Researcher: A lone tryptophan sits among acidic residues at this site on the target, a MarR family transcriptional regulator from Micrococcaceae.

The target sequence: MGKIRMQRAYSAPDGGYRILVDRLWPRGIAKEDAELDEWAKDVAPSPELRTWFNHREHRFDEFREQYIAELEDGPATEEAERLLELIKDQDDVVLVYATKDEEHNNAVVLLEFLDENL

The starting minibinder: SELERRRRERMARYRGMSRRELERELKRLKAQQKYLRKQFRAVRRRLKEARARSGGKSTPEIERLKAERQALIQQWADVLFKIMDLKEVLYEQ

Structure prediction before any mutation:
């Protein structure tokens, strides 16, 4: 609810428990500068789904449907369950992502999923 | 690459199909995906039970279940590519 928020990896870190939720490391960011507490790469969309979506916003509705299936009963389920338990112990969780499209990305879908399942 | 060649062949096949044929094929693929979701749930349940029995230590049973999950991930990828490509062709129409 007020527990989970999103931030682009390229924005200045502003606290919280910071979790990178992309499968690939953000280009041009040194690890010591990212201030990440975790890199949950196995919660990210499958490489196949990411490649098919490839930032194409007209595909977002289908991307969302398929990524939710991966989180519920697919390749990402175990890591999603781990994150749900971890978040219970945190006051301020920040899902960190790289894409410049702040509305049509994997972090938006993951945030929705986590909020609905806490 | 082999993946690119297989995708090109699949796209050509889908583009040669009528909308009704594409919708029927999509229904079949979604049913296949639903079956895979059931198998993921079953393997997850068995892994939980096996880990509880072992106190979290890896065992031959746990390793076999992990291999089964990996095979399911590959099957998921195959079905997902087909669904995505088919929907792309449907959007073109």
């Amino acid at each position: 609810m007020g527990k989970i928020r999103m931030q682009r990896a390229y924005s200045a870190p502003d606290g919280g428990y910071r979790i990178l939720v992309d499968r690939l490391w953000p280009r041009g960011i040194a690890k010591e500068d990212a201030e990440l507490d975790e890199w949950a790469k196995d919660v990210a969309p499958s490489p196949e789904l990411r490649t098919w979506f490839n930032h194409r916003e007209h595909r977002f509705d289908e991307f969302r449907e398929q990524y939710i299936a991966e989180l519920e009963d697919g390749p990402a389920t175990e890591e999603a369950e781990r994150l749900l338990e971890l978040i219970k112990d945190q006051d301020d969780v920040v899902l960190v992502y790289a894409t410049k499209d702040e509305e049509h990305n994997n972090a938006v879908v993951l945030l929705e999923f986590l909020d609905e399942n806490l | 690459s082999e993946l690119e060649r297989r995708r090109r062949e699949r796209m050509a096949r889908y583009r040669g199909m009528s909308r009704r044929e594409l919708e029927r094929e999509l229904k079949r693929l979604k049913a296949q995906q639903k079956y895979l979701r059931k198998q993921f749930r079953a393997v997850r349940r068995r892994l939980k039970e096996a880990r509880a029995r072992s106190g979290g230590k890896s065992t031959p049973e746990i390793e076999r279940l992990k291999a089964e999950r990996q095979a399911l991930i590959q099957q998921w990828a195959d079905v997902l590519f087909k669904i995505m490509d088919l929907k792309e062709v449907l959007y073109e129409q």

How do they meet?

Modeller: The binder's second and third helices lie against the target's helices and a loop containing Asp73, Gly74 and Pro75. The tryptophan is the target's Trp52. Every structure and outcome here comes from prediction, with nothing measured.

Researcher: Each round changes the running best, initially the starting binder. What does Arg69→Ala/Leu80→Pro do?

Modeller: Predicted affinity is much lower, with no reliable binding arrangement. In the third helix, Arg69 has a salt bridge to the target's Glu78, and Leu80 rests against its Leu49 and Gln66. Alanine removes the charge and proline tends to break helices, so either could be responsible.

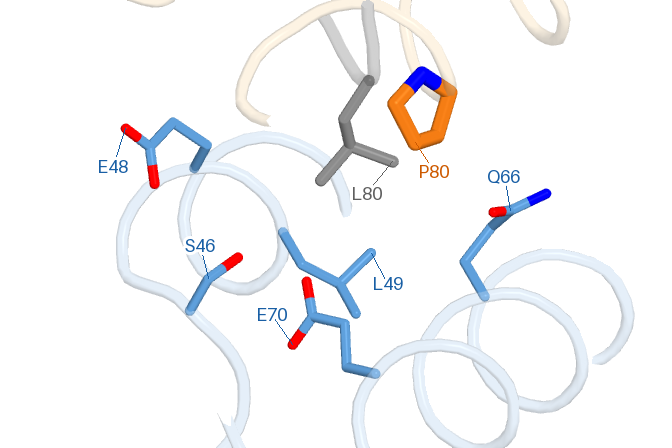
Leu80→Pro near the target's Leu49 and Gln66, with the old side chain gray, the new one orange and target residues blue. Throughout, dashed lines are the polar contacts of just the one model drawn; the text follows the consensus of the predictions, so the two can differ.

Researcher: And Trp76→Leu?

Modeller: Predicted affinity is far lower, and the binder's placement becomes uncertain. Trp76, in the third helix, covers the target's Ala69, Glu70 and Pro75 and hydrogen-bonds to Glu70. Leucine offers neither the broad ring nor the donor, which probably explains the loss.

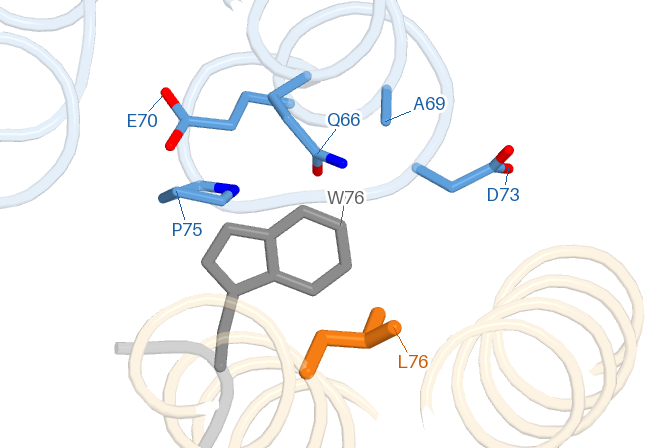
Trp76→Leu beside the target's Ala69, Glu70 and Pro75.

Researcher: What about Arg37→Val, in the second helix?

Modeller: This gives much lower predicted affinity and no dependable complex. Arg37 lies along the target's Ala69 and Asp73, forming salt bridges with Glu72 and Asp73. Short, uncharged valine seems poorly suited to that acidic patch.

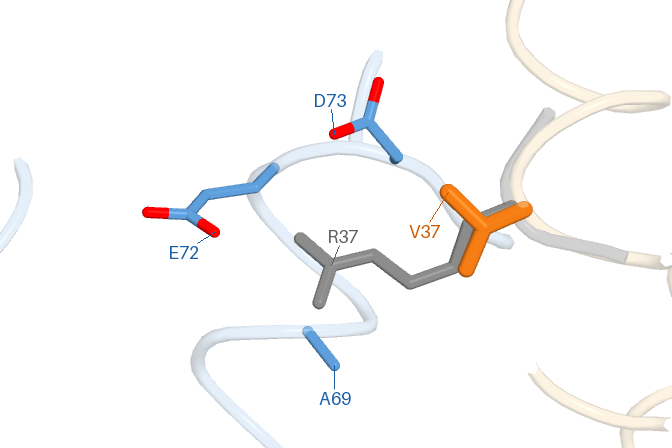
Arg37→Val with the target's Ala69, Glu72 and Asp73.

Researcher: How does Leu80→Arg/Ile83→Val fare?

Modeller: Predicted affinity is much lower, without a trustworthy placement. Ile83 only grazes the target's Gln66, whereas arginine would bring a charge to Leu80's hydrophobic contact with the target's Leu49. That makes arginine the likelier cause, though the changes are not separated.

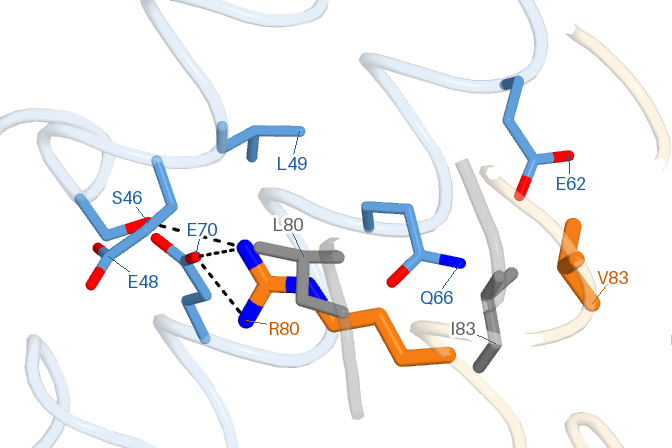
Leu80→Arg/Ile83→Val near the target's Leu49, Glu62 and Gln66.

Researcher: And Met84→Lys/Glu88→His, further along the third helix?

Modeller: Predicted affinity is lower. Lys84 keeps methionine's contact with the target's Trp52 but not Gln66, and Leu80 loses the target's Leu49. His88 finds no steady partner, while the binder's Glu92 takes over Glu88's salt bridge to the target's Arg59. That replacement apparently cannot offset the losses.

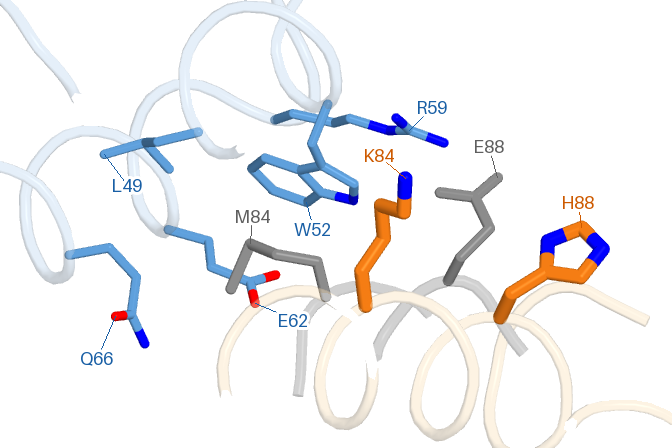
Met84→Lys/Glu88→His near the target's Trp52, Arg59 and Gln66.

Researcher: What happens with Phe40→Trp?

Modeller: The result is far lower predicted affinity, with the docking unresolved. From the second helix, Phe40 lies against the target's Asp73, Gly74 and Pro75. The larger ring may not fit this stretch of loop.

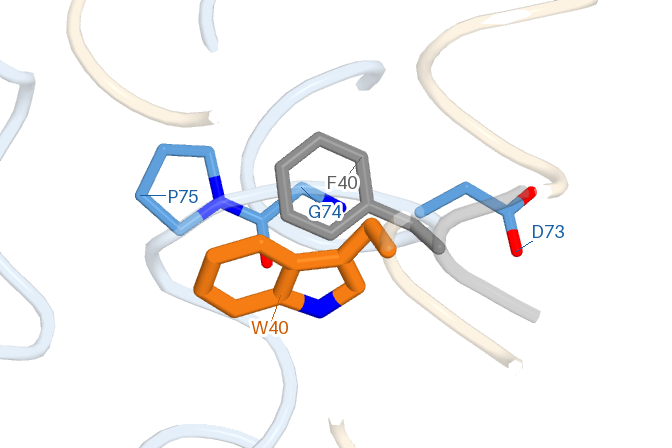
Phe40→Trp against the target's Asp73, Gly74 and Pro75.

Researcher: And Arg41→Met/Glu88→Arg?

Modeller: Predicted affinity is much lower, and no convincing complex emerges. Methionine cannot keep Arg41's salt bridge to the target's Asp73, and Arg88 would face the target's Arg59 with a like charge. Either could do the damage.

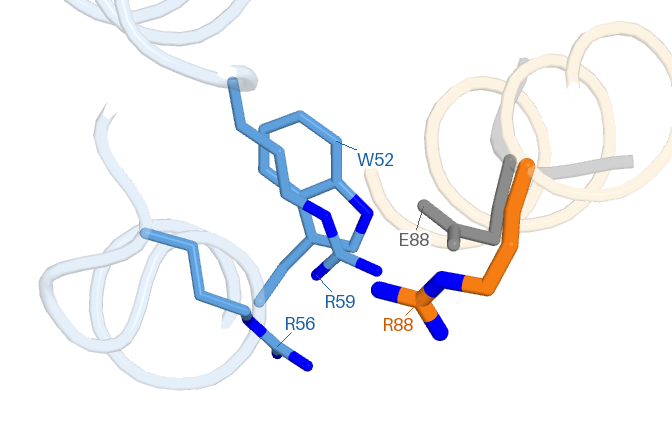
Glu88→Arg near the target's Trp52, Arg56 and Arg59, with the variant overlaid on the earlier pose.

Researcher: How about Phe40→Gln?

Modeller: Here predicted affinity is far lower, with no reliable placement. Flexible, polar glutamine lacks a flat face for the target's Gly74 and Pro75. Taken with the tryptophan result, this suggests that both size and shape matter.

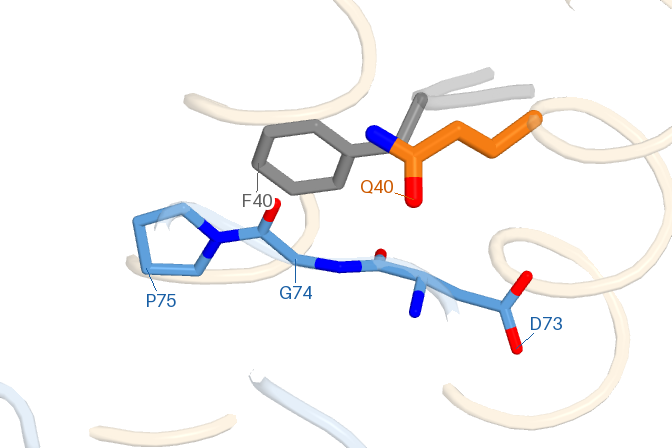
Phe40→Gln beside the target's Asp73, Gly74 and Pro75.

Researcher: What does Gln33→Met/Arg37→Lys give?

Modeller: Lower predicted affinity. Met33, in the second helix, gives up glutamine's hydrogen bond to the target's Gln66. Lys37 still touches the target's Asp73 but loses Ala69 and the salt bridges, while Trp76 gains the target's Gly74. Keeping the positive charge does not preserve arginine's contacts in this pair.

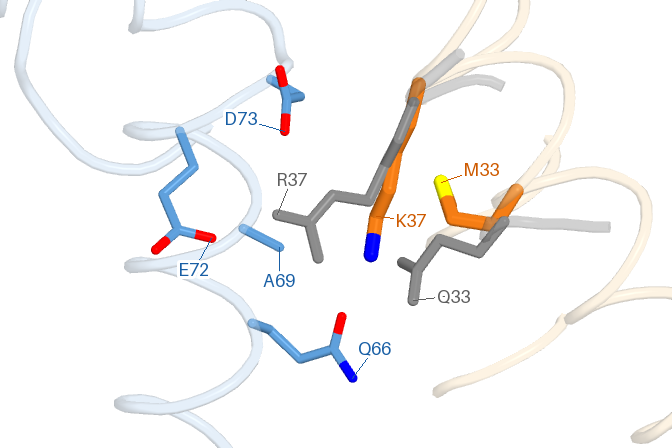
Gln33→Met/Arg37→Lys near the target's Gln66, Ala69, Glu72 and Asp73.

Researcher: And Gln33→Asp/Arg44→Pro?

Modeller: Predicted affinity is much lower, and the arrangement is uncertain. Arg44 forms salt bridges with the target's Asp73 and Glu81, hydrogen-bonds to its Glu72 backbone and touches its Thr77. Proline removes that network and may kink the second helix, while Asp33 adds negative charge near an acidic surface. Their effects cannot be separated.

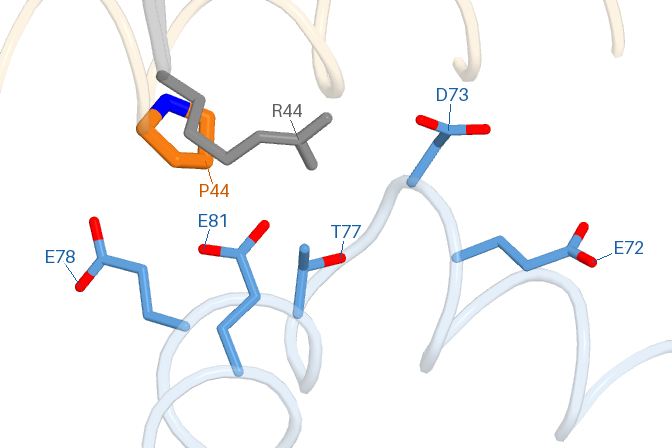
Arg44→Pro near the target's Glu72, Asp73, Thr77 and Glu81, with the variant overlaid on the earlier pose.

Researcher: What about Trp76→Phe?

Modeller: Predicted affinity is lower. Phenylalanine still meets the target's Glu70 and Pro75, but loses Ala69 and the hydrogen bond. An aromatic ring seems to preserve more than leucine does, without fully replacing tryptophan.

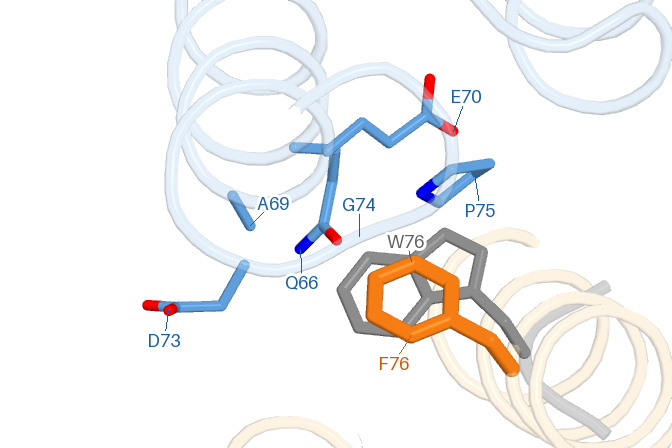
Trp76→Phe beside the target's Ala69, Glu70 and Pro75.

Researcher: And Phe81→Asn, in the third helix?

Modeller: Predicted affinity is much higher, and this becomes the running best. Both side chains touch the target's Glu48, but a small polar amide plausibly suits that charged neighbor better than a hydrophobic ring. Elsewhere, Arg69 gains a hydrogen bond to the target's Pro75 backbone, and Met84 loses the target's Gln66. The contacts alone do not explain so large a gain.

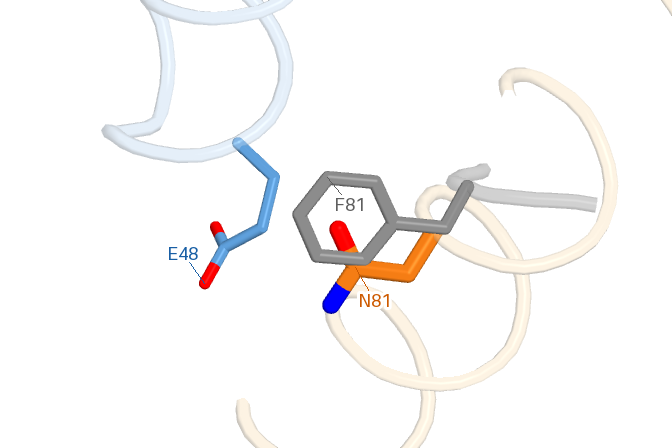
Phe81→Asn next to the target's Glu48.

Researcher: With Asn81 carried forward, what does Arg51→His/Met84→Arg do?

Modeller: It leaves predicted affinity lower. His51, in the second helix, loses arginine's salt bridge to the target's Glu78, although Arg69 now also lies against that glutamate. Arg84 still meets the target's Trp52, but Asn81 loses the target's Glu48. The missing bridge and the added charge could each contribute.

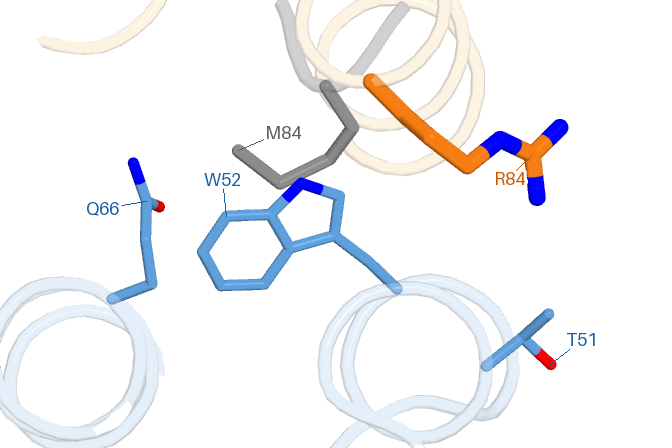
Met84→Arg near the target's Thr51, Trp52 and Gln66.

Researcher: And Gln33→Tyr?

Modeller: Predicted affinity is far lower, with no dependable docking. Tyrosine may be too bulky and rigid to reproduce glutamine's hydrogen bond to the target's Gln66.

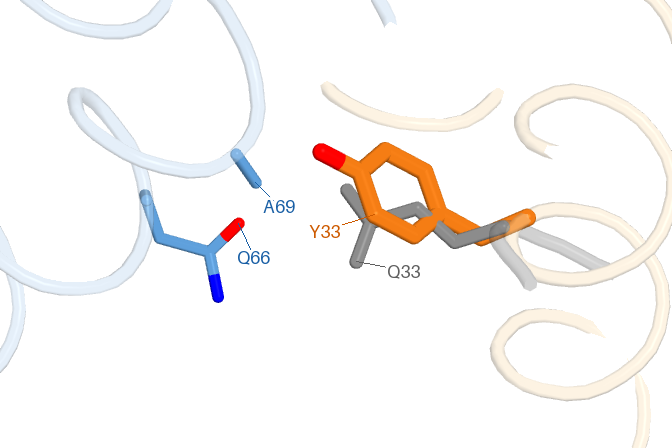
Gln33→Tyr beside the target's Gln66 and Ala69.

Researcher: How does Phe40→Met/Arg41→Tyr fare?

Modeller: Much lower predicted affinity follows. On the target's loop, Met40 keeps only Gly74, and Tyr41 merely brushes Asp73, without the salt bridge. Trp76 gains the target's Asp73 and Gly74 but loses its hydrogen bond to Glu70. A new bridge from the binder's Lys30 to the target's Glu65 apparently cannot compensate.

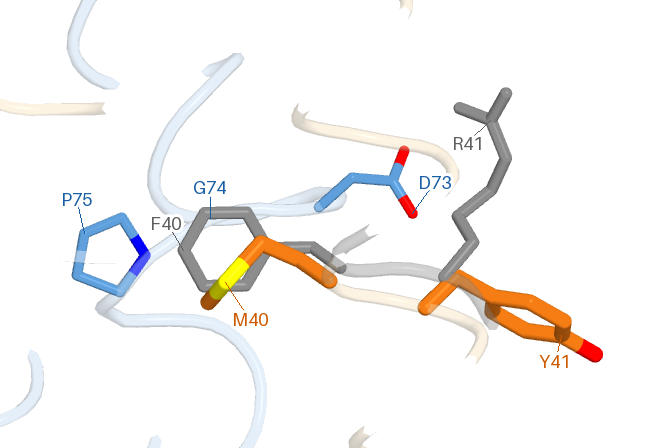
Phe40→Met/Arg41→Tyr against the target's Asp73, Gly74 and Pro75.

Researcher: What about Trp76→Phe with Asn81 present?

Modeller: Against this running best, predicted affinity is much lower. The ring now keeps the target's Ala69 and Glu70 but loses Pro75 and the hydrogen bond. In neither background does phenylalanine span everything tryptophan does.

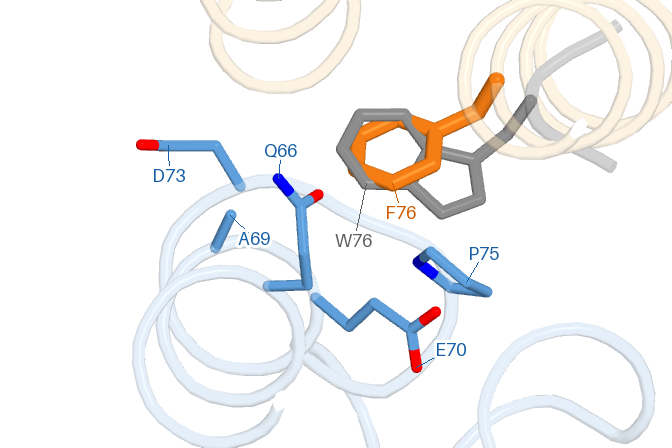
Trp76→Phe near the target's Ala69, Glu70 and Pro75.

Researcher: And Leu80→His?

Modeller: Predicted affinity is far lower, and the placement is unreliable. In the running best, Leu80 nestles among the target's Glu48, Leu49 and Gln66. A polar ring probably fits poorly there, consistent with the rounds involving proline and arginine at this position.

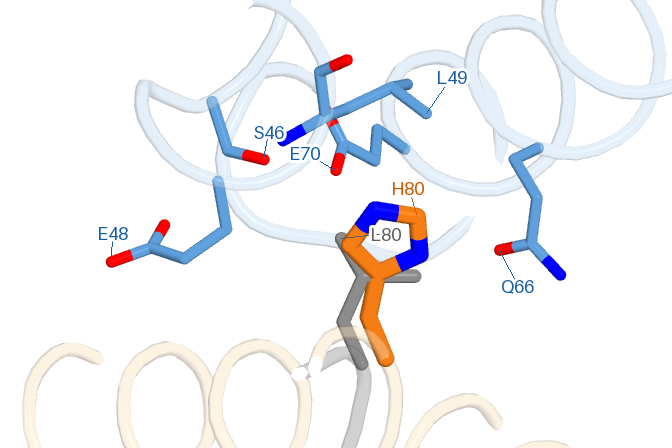
Leu80→His near the target's Glu48, Leu49 and Gln66, with the variant overlaid on the earlier pose.

Researcher: What does Phe40→Arg/Arg41→Tyr do?

Modeller: Predicted affinity is much lower, and the binder docks differently. Arg40 leaves the loop for a salt bridge with the target's Glu48, while Tyr41 trades the target's Asp73 for Gly74 and Pro75. The original pair seems to help set the binder's orientation.

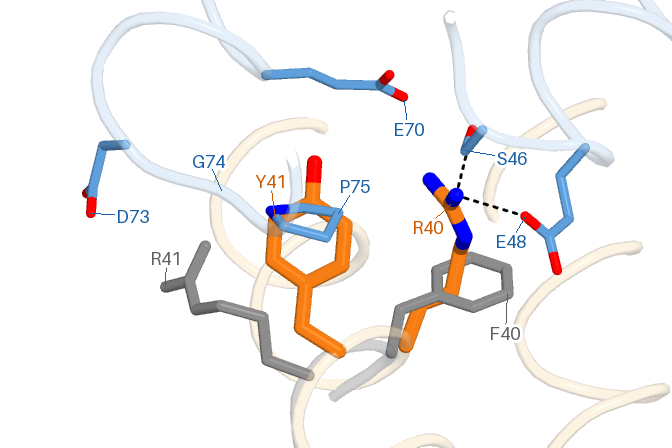
Phe40→Arg/Arg41→Tyr with the target's Glu48, Asp73, Gly74 and Pro75, and the old binder overlaid on the new pose.

Researcher: And Met84→Leu/Glu88→Asp?

Modeller: Predicted affinity is higher, making this the running best. Leu84 keeps the target's Trp52 and adds Leu49. Glu88 only grazes the target's Arg59 in the preceding design, whereas shorter Asp88 forms a salt bridge with it and hydrogen-bonds to Trp52. Leu80 loses the target's Glu48. Both changes look useful, but neither is tested alone.

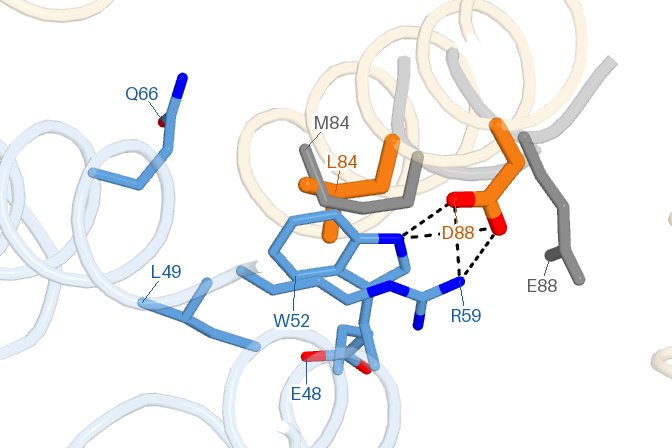
Met84→Leu/Glu88→Asp near the target's Leu49, Trp52 and Arg59.

Researcher: Which design is best overall?

Modeller: The one carrying Phe81→Asn/Met84→Leu/Glu88→Asp, with a confidently modelled interface and much higher predicted affinity than the start.

Its sequence: SELERRRRERMARYRGMSRRELERELKRLKAQQKYLRKQFRAVRRRLKEARARSGGKSTPEIERLKAERQALIQQWADVLNKILDLKDVLYEQ

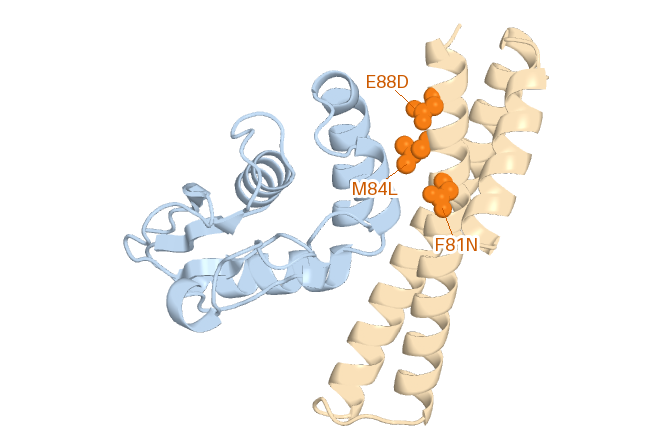
The final complex, with the target pale blue, the binder pale orange and side chains that differ from the start as orange spheres.

Researcher: So what does this target want from a binder?

Modeller: The predictions favor arginines at binder positions 37, 41 and 44 around the target's Asp73, and at 51 and 69 near its Glu78, though only 37 is changed alone. They favor Phe40 against the loop, Trp76 reaching the target's Pro75 and Glu70, and Gln33 hydrogen-bonding to its Gln66.

Around the target's Leu49 and Trp52, they favor leucines at 80 and 84. Small, polar Asn81 suits the target's Glu48, and short, acidic Asp88 suits its Trp52 and Arg59.

They argue against resizing the aromatics at 40 and 76, putting a bulky ring at 33 or 81, or making 80 polar. On the less certain evidence of paired changes, they also disfavor prolines in these helices and positive charges at 84 or 88.